# Mutating a helical minibinder against a STAS domain

An isoleucine on a loop of the target, a STAS domain-containing protein, offers a binder both a hydrophobic side chain to lean on and a backbone to hydrogen-bond with. An 86-residue minibinder is modelled across it. All structures and effects on binding described here are computed from models of the complex, not measured.

Target: MQEFFKDKSAHVYYDATLDTLFLVYTGKVQNDQQFITINTAVLAAFTKLNTQKFVADIRKMGIISVASQNWVIANLLPGMVKHLKGKMLYHAQVVDPSEILSKVSANNIKDRSKQVATGFEVVQFSDEEKLKEYLKSVD

Starting binder: SYQEDSNEIQELAAGVNQLEGNLDDQEEGEPDQAKLSAIIKKAQEDLAKLAKIMKRASPYLQKLIRAIQKRANKLIRDVRRFQREN

Folding the sequences together gives this model.
């Protein structure tokens, strides 16, 4: 595991076994500036790697502002797609079905992300074993 | 409209998150009773706005509002407890 960023609300690391960059929220994001700081670190980490796989575990993130959602669509995902130079981005979200506030932001990002690149879509999981199966299947 | 209510609920939820962070800052730094009281006042204003939306909201939006109300009420209790201890 190679750690790229950690604060009170998030942990960003690369898992070599899964060949995946992970963003794991461990607490709620307080404001847009913190959200942008975390996700700027995610994009920077992704551009230092050769992986096509990015997982955001948002089970504890809470709801984020519309402006923060817009930032993901305008900056994070397009930046990752640009880095891959035509290779597919495999992006998954880990959601908790019982965490309705986090799901609002997740679903909005998923729906709006369809316009980021042709054929691109975000896949959602609530089962970690199914997530691992997915990540191995797109190797 | 539904979309307008959904957007307002999302912004109020993000606002409550920010207020929770403001309490964290007070707990980690030098307590300021005026700032702590401002957190309570803002949380109460947000609760009043949520109550108004609740009366016209769809069942799904009502579920979101209840979740936010629970957090805002807990925040108010936590701030008041911190004020008493400092």
């Amino acid at each position: 595991m190679q750690e790229f960023f950690k604060d009170k609300s998030a942990h960003v690391y690369y898992d070599a076994t899964l060949d995946t960059l992970f963003l794991v929220y461990t607490g709620k994001v307080q404001n847009d500036q913190q959200f942008i700081t975390i996700n700027t670190a995610v994009l920077a980490a992704f551009t230092k790697l050769n992986t096509q796989k990015f997982v955001a575990d948002i089970r504890k993130m809470g709801i984020i502002s519309v402006a923060s959602q817009n930032w993901v669509i305008a900056n994070l995902l397009p930046g990752m797609v640009k880095h891959l130079k035509g290779k597919m981005l495999y992006h998954a979200q880990v959601v908790d079905p019982s965490e309705i506030l986090s799901k609002v932001s997740a679903n909005n990002i998923k729906d709006r992300s369809k316009q980021v690149a042709t054929g691109f879509e975000v896949v959602q999981f609530s089962d970690e074993e199914k997530l691992k199966e997915y990540l191995k299947s797109v190797d | 409209s539904y979309q307008e209510d959904s957007n307002e609920i999302q912004e109020l939820a993000a606002g409550v998150n920010q207020l929770e962070g403001n309490l964290d800052d007070q707990e980690e730094g030098e307590p300021d009773q005026a700032k702590l009281s401002a957190i309570i006042k803002k949380a109460q204003e947000d609760l009043a706005k949520l109550a108004k939306i609740m009366k016209r909201a769809s069942p799904y939006l009502q579920k979101l509002i209840r979740a936010i109300q629970k957090r805002a009420n807990k925040l108010i209790r936590d701030v008041r407890r911190f004020q008493r201890e400092n």

The binder's helix 1 follows the target loop from that isoleucine, Ile63, to Val66. Helix 3 meets the target's Lys28 and its helical patch of Ile100, Leu101 and Val104. Each candidate mutates the binder and is compared with the baseline, the best design so far. Target residues are always identified as such.

## Candidate 1

Glutamine 10 to tryptophan and glutamine 18 to leucine, both in helix 1, have a negative predicted effect. Gln10 rests against the target's Ile63, Val66 and Val104 and hydrogen-bonds to its Gln69 and Asn108, while Gln18 only grazes target Gln30. The mutant cannot be placed reliably. Losing the Gln10 amide is a plausible cause, though neither mutation is isolated.

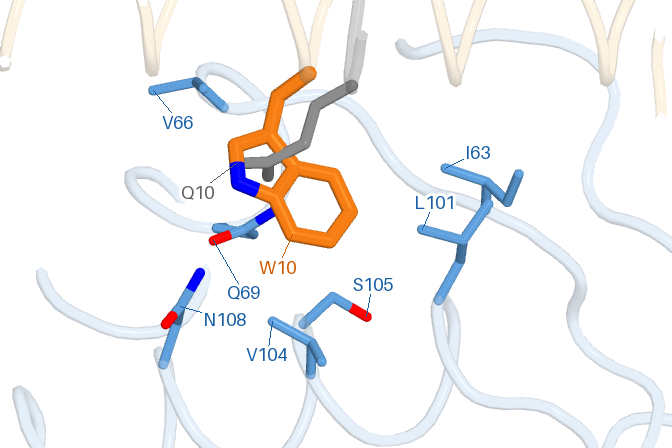
Glutamine 10 to tryptophan, with the old side chain gray, the new one orange, and target residues including Ile63, Gln69 and Asn108 blue. Each close-up shows one of several predicted models, with close polar atoms joined by dashes; the discussion ignores those that don't recur across predictions.

## Candidate 2

Glutamate 28 to tryptophan, in helix 1, leaves predicted affinity about level. Neither side chain keeps a lasting contact with the target, so the large ring probably has nothing to bury itself against. The baseline stays.

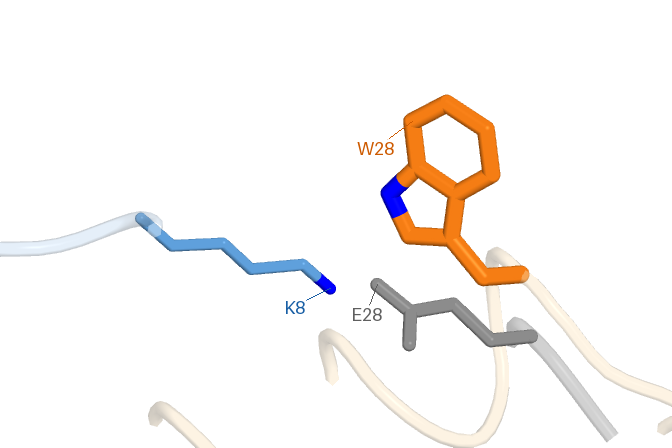
Glutamate 28 to tryptophan, with target Lys8.

## Candidate 3

With alanine 13 to isoleucine, alanine 14 to histidine and asparagine 17 to glycine in helix 1, predicted affinity falls sharply. Ala13 lies against target Ile63, Ala14 against target Ser65, and Asn17 hydrogen-bonds to the backbone of target Ile63. No dependable complex emerges. Bulkier residues may hold the helix off the loop, while glycine removes the bonding amide.

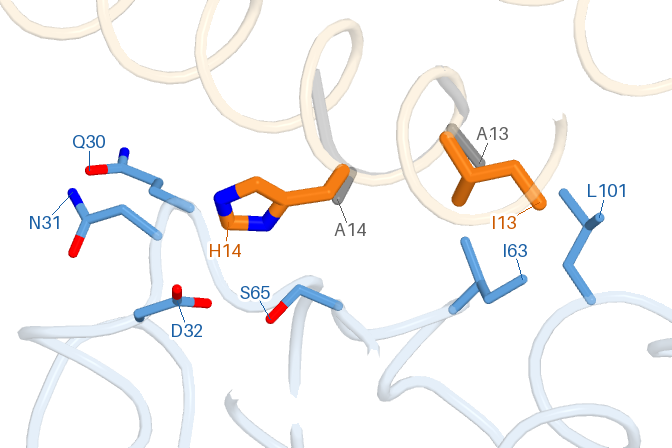
Alanine 14 to histidine and alanine 13 to isoleucine, laid onto the earlier pose beside target Ile63 and Ser65.

## Candidate 4

Asparagine 17 to histidine in helix 1 joins leucine 64 to phenylalanine and isoleucine 68 to leucine in helix 3. The predicted effect is roughly neutral, and the baseline is kept.

The binder sits differently, however. His17 gives up the backbone bond and merely brushes target Ser98. Leu64 covered the target's Ile100, Leu101 and Val104, whereas Phe64 meets its Ile63, Leu101, Val104 and Ser105. Position 68 leaves target Leu101 for a faint touch on target Ile100. The gains and losses may cancel.

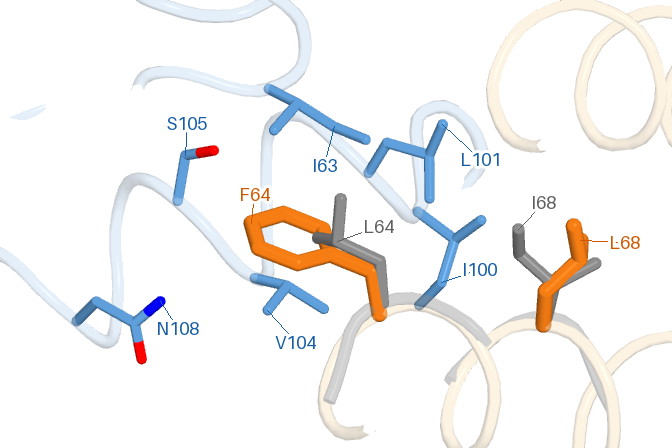
Leucine 64 to phenylalanine and isoleucine 68 to leucine, with the old binder laid onto the new pose near target Ile100, Leu101 and Val104.

## Candidate 5

The predicted effect of alanine 67 to threonine and arginine 71 to tyrosine, both in helix 3, is strongly negative. Ala67 touches target Leu101, and Arg71 lies against target Lys28, pairing like charges. Tyrosine removes that repulsion, yet the mutant has no trustworthy placement, so contacts cannot explain the loss.

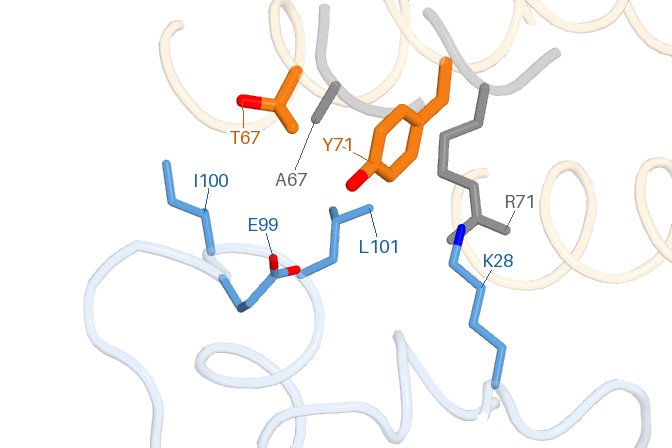
Arginine 71 to tyrosine and alanine 67 to threonine, near target Lys28, Ile100 and Leu101.

## Candidate 6

Alanine 14 to serine, leucine 64 to phenylalanine and arginine 71 to valine make predicted affinity fall. The original residues meet the target's Ser65, hydrophobic patch and Lys28, respectively, and their replacements' contacts are uncertain. Branched valine generally suits helices poorly, which may contribute, but the three effects cannot be separated.

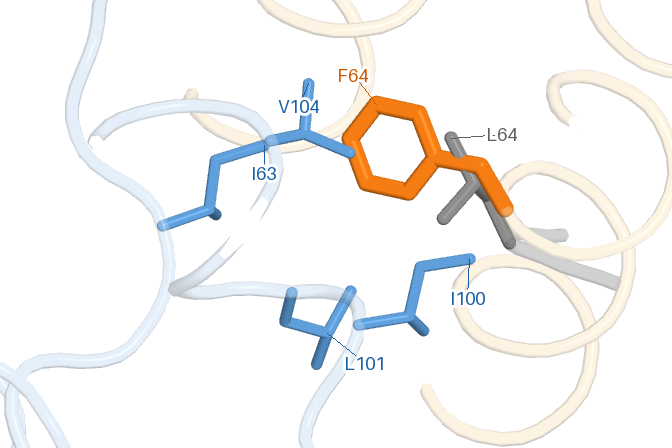
Leucine 64 to phenylalanine, with target Ile63, Ile100, Leu101 and Val104.

## Candidate 7

Glutamine 18 to leucine comes with lysine 63 to leucine and arginine 71 to histidine, and the predicted effect is negative. In the baseline, Gln18 skims target Gln30, Lys63 in helix 3 leans on target Ile100, and Arg71 meets target Lys28. The mutant's position is unresolved. Again, removing the positive charge at 71 is not enough in this combination.

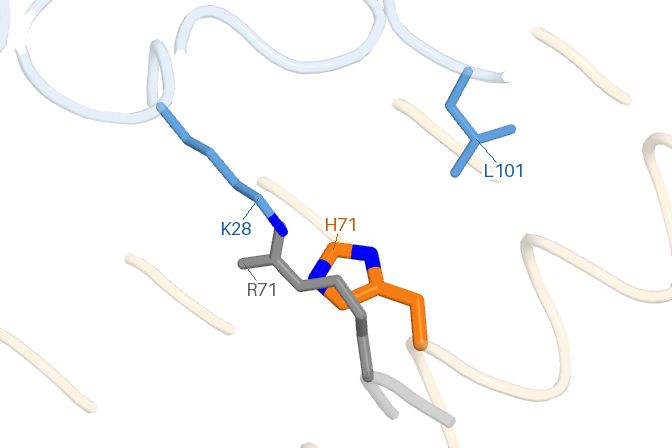
Arginine 71 to histidine, with target Lys28 and Leu101.

## Candidate 8

With glutamine 18 to glutamate and arginine 71 to aspartate, predicted affinity rises sharply. Asp71 forms a salt bridge with target Lys28 where arginine presented a like charge. Position 18 goes from grazing target Gln30 to a backbone-to-backbone hydrogen bond with it. Elsewhere on helix 1, Glu20 gains its own salt bridge to target Lys28, and Asp24 a hydrogen bond to target Gln30.

Turning repulsion into attraction is a natural explanation, although neither mutation is tested alone. Both enter the new baseline.

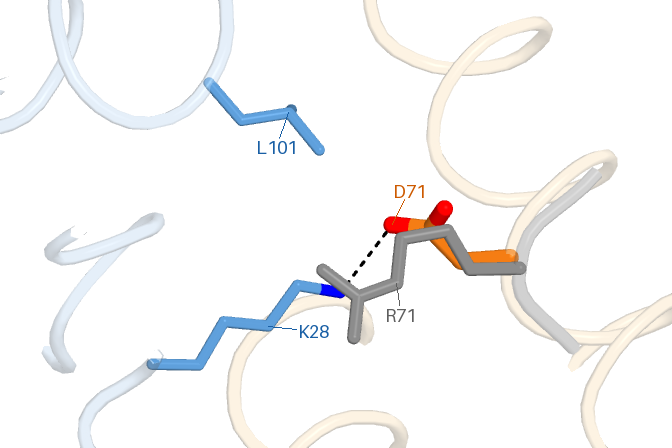
Arginine 71 to aspartate, with target Lys28 and Leu101.

## Candidate 9

Asparagine 17 to threonine has a negative predicted effect. Asn17 hydrogen-bonds to the backbone of target Ile63, whereas Thr17 rests against target Lys28. The bond from Asp24 to target Gln30 also disappears. Threonine can donate a hydrogen bond too, but its shorter side chain probably cannot reach the same partner.

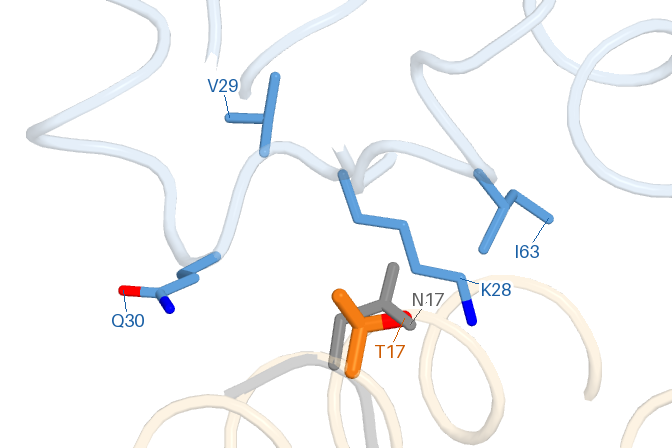
Asparagine 17 to threonine, near target Lys28, Gln30 and Ile63.

## Candidate 10

Helix 1 takes glutamine 10 to isoleucine, alanine 14 to arginine and glutamate 20 to tryptophan. Predicted affinity falls steeply, and no reliable arrangement is found. Isoleucine cannot reproduce the bonds from Gln10 to the target's Gln69 and Asn108, nor tryptophan the salt bridge to its Lys28. Arginine may also crowd target Ser65, so any of the three could contribute.

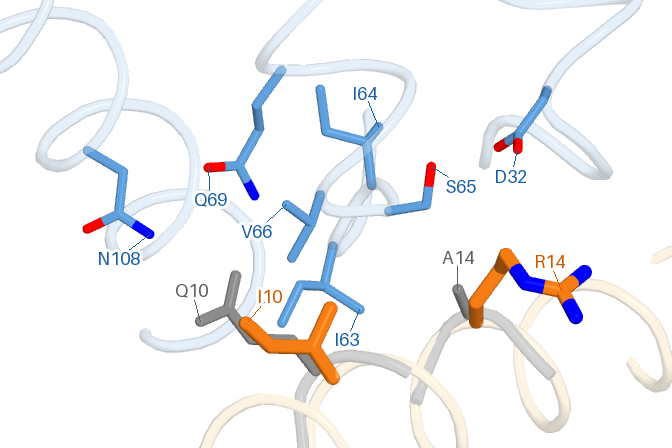
Glutamine 10 to isoleucine and alanine 14 to arginine, near target Ser65, Gln69 and Asn108.

## Candidate 11

For alanine 13 to methionine, glutamate 18 to lysine and aspartate 24 to glutamate, the predicted effect is strongly negative. Ala13 sits against target Ile63, while the Glu18 backbone and Asp24 bond to target Gln30. The new contacts cannot be read with confidence. Crowding at 13 and altered charge or reach near target Gln30 are possible causes.

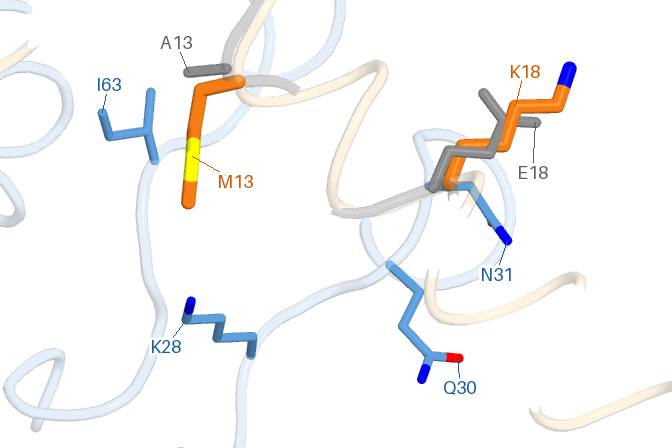
Alanine 13 to methionine and glutamate 18 to lysine, near target Gln30, Asn31 and Ile63.

## Candidate 12

Leucine 64 to lysine, on its own, makes predicted affinity fall sharply. In this baseline Leu64 nestles against the target's Ile100 and Val104, and with lysine the binder finds no convincing seat. The likely reason is the cost of taking a charged group out of water and placing it on a hydrophobic surface with no compensating partner.

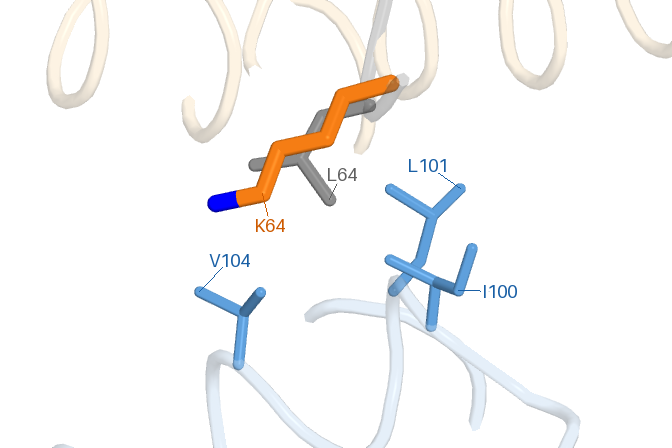
Leucine 64 to lysine, with target Ile100, Leu101 and Val104.

## Candidate 13

Glutamate 11 to asparagine, in helix 1, has a positive predicted effect. Glu11 bonds to the backbone of target Val66 in the starting design but has no stable contact in the current baseline. Asn11 makes such a bond and also lies against that valine, suggesting that a shorter, neutral amide fits the loop better. The gain comes despite losing the bond from Asp24 to target Gln30. Asn11 joins the baseline.

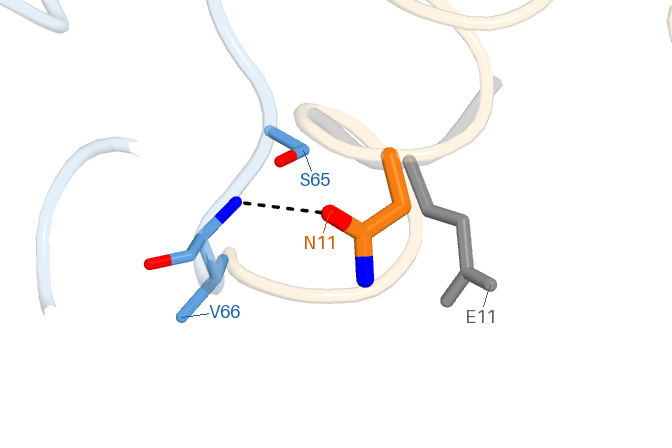
Glutamate 11 to asparagine, with target Ser65 and Val66.

## Candidate 14

Alanine 14 to arginine, glutamate 20 to aspartate and aspartate 24 to glycine have a large negative predicted effect. Ala14 fits against the target's Ile64 and Ser65, Glu20 pairs with its Lys28, and Asp24 lightly touches its Lys8 and Gln30. The mutant complex is too uncertain to interpret. Arginine may be too bulky, aspartate too short, or glycine too flexible for the helix.

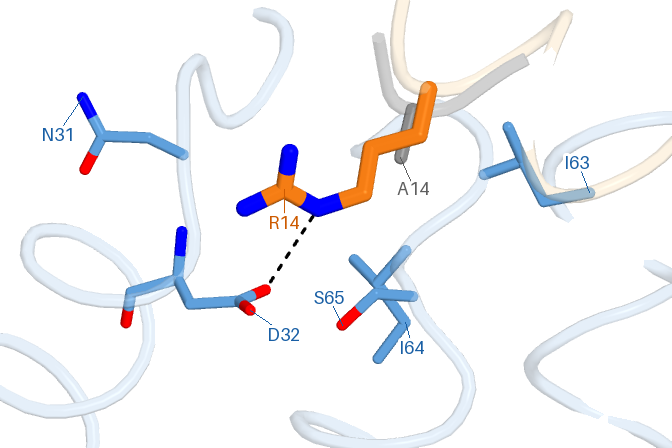
Alanine 14 to arginine, near target Ile63, Ile64 and Ser65.

## Candidate 15

When asparagine 11 to valine, alanine 13 to valine and glycine 21 to histidine are combined in helix 1, predicted affinity falls a long way. No clear binding arrangement remains. Valine lacks the amide that bonds to target Val66, and the other mutations add bulk where Ala13 meets target Ile63 and Gly21 skims target Gln30. Either kind of change could be responsible.

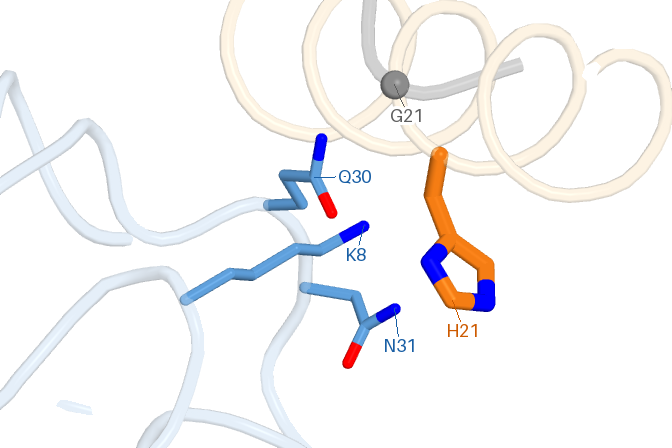
Glycine 21 to histidine, with target Lys8, Gln30 and Asn31.

## Candidate 16

Next come asparagine 7 to leucine and asparagine 11 to methionine in helix 1, with lysine 63 to tryptophan in helix 3. The predicted effect is strongly negative. Both asparagines touch target Val66, and Lys63 touches target Ile100, but the replacements cannot be located reliably. Hydrophobic neighbours do not guarantee that hydrophobic mutations will fit, and losing the bond from Asn11 to the target backbone may matter here.

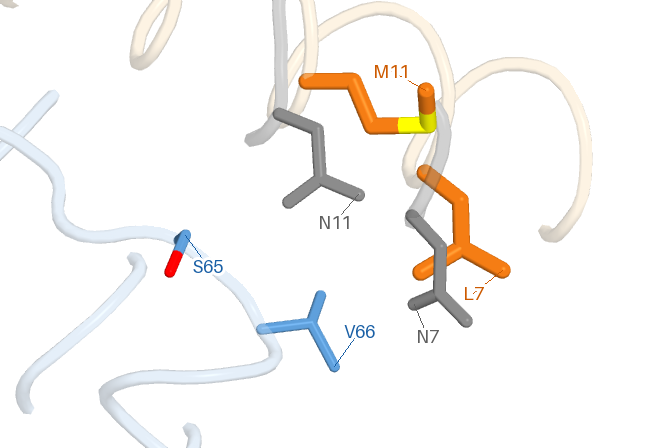
Asparagine 11 to methionine and asparagine 7 to leucine, with target Ser65 and Val66.

## Candidate 17

Alanine 13 to glycine, glutamate 18 to glutamine and alanine 38 to glutamate are made together, and predicted affinity rises. Gly13 only brushes target Ile63, on which alanine rested. Glu18 has by now only faint contact with the target's Gln30 and Asn31, whereas Gln18 recovers the backbone-to-backbone bond to target Gln30. Asp24 also bonds to that residue again, while Gln10 loses contact with target Val104. Position 38, in helix 2, has no persistent contact before or after.

A smaller residue at 13 may let helix 1 settle differently, but no single mutation can be credited. All three pass into the baseline.

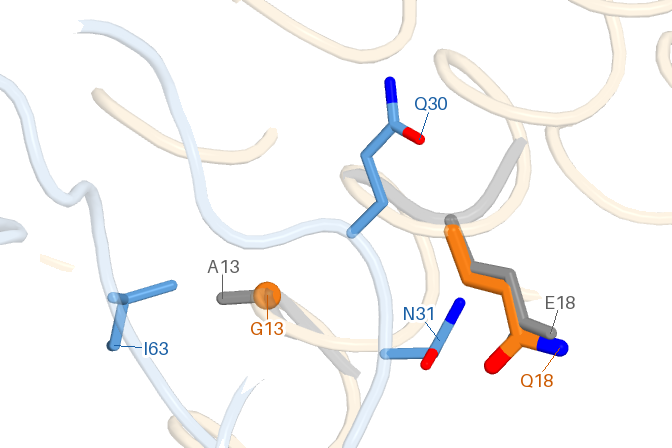
Glutamate 18 to glutamine and alanine 13 to glycine, with target Gln30, Asn31 and Ile63.

## Candidate 18

With glycine 13 to tyrosine and lysine 63 to tyrosine, predicted affinity falls steeply. Where glycine hardly reached the target, Tyr13 hydrogen-bonds to its Lys28 and presses on its Ile63 and Leu101. Tyr63 keeps the contact with target Ile100. However, Leu64 loses target Ile100 and Ile68 loses target Leu101. The ring at 13 may wedge helix 3 away, gaining local contacts at the expense of the wider interface.

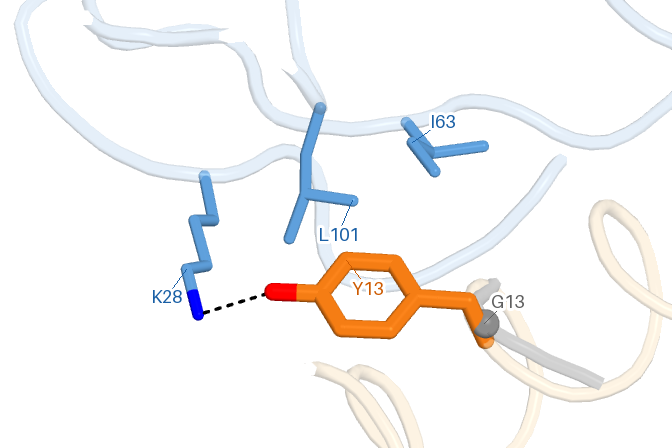
Glycine 13 to tyrosine, with target Lys28, Ile63 and Leu101.

## Candidate 19

Alanine 67 to aspartate, in helix 3, leaves predicted affinity essentially unchanged. Alanine touches target Leu101, and aspartate touches both that residue and target Ile100. Perhaps this position lies near enough to the rim for a charge to stay in water. The baseline keeps Ala67.

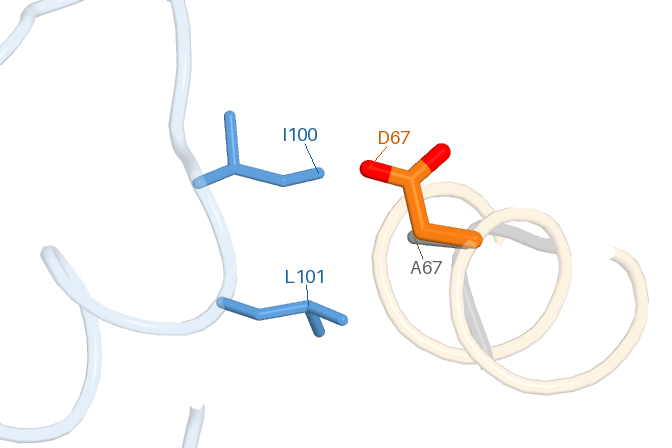
Alanine 67 to aspartate, with target Ile100 and Leu101.

## The resulting design

Candidate 17 is the best overall, with a confidently modelled interface and predicted affinity far above that of the start. It carries glutamate 11 to asparagine, alanine 13 to glycine, alanine 38 to glutamate and arginine 71 to aspartate, with position 18 back at glutamine.

Final binder: SYQEDSNEIQNLGAGVNQLEGNLDDQEEGEPDQAKLSEIIKKAQEDLAKLAKIMKRASPYLQKLIRAIQKDANKLIRDVRRFQREN

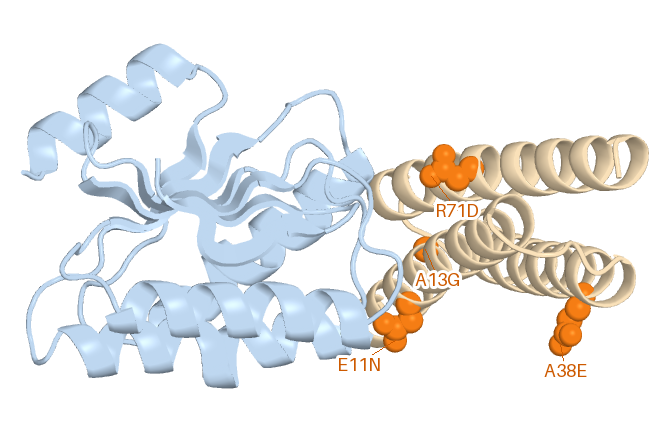
The whole final complex, with the target pale blue, the binder pale orange and side chains that differ from the start as orange spheres.

## What this target wants

Around target Lys28, the predictions favor acidic partners, supplied by Glu20 and Asp71. Along the target loop from Ile63 to Val66, they favor amides: Asn11 and Asn17 bond to its backbone, Asn7 rests against it, and Gln10 also reaches the target's Gln69 and Asn108. The Gln18 backbone and Asp24 engage target Gln30, though those bonds come and go among the better designs.

Small residues appear preferred at 13 and 14. Every candidate that enlarges either fares worse, although each carries other mutations too. Over the target's Ile100, Leu101 and Val104, the predictions favor a hydrophobic residue at 64, supported by Tyr60, Lys63, Ala67 and Ile68.

The clearest mutations to avoid, each tested alone, are lysine at 64 and threonine at 17. The combined candidates also argue against trading the polar contacts of helix 1 for hydrophobic bulk, or leaving a positive charge at 71 facing target Lys28.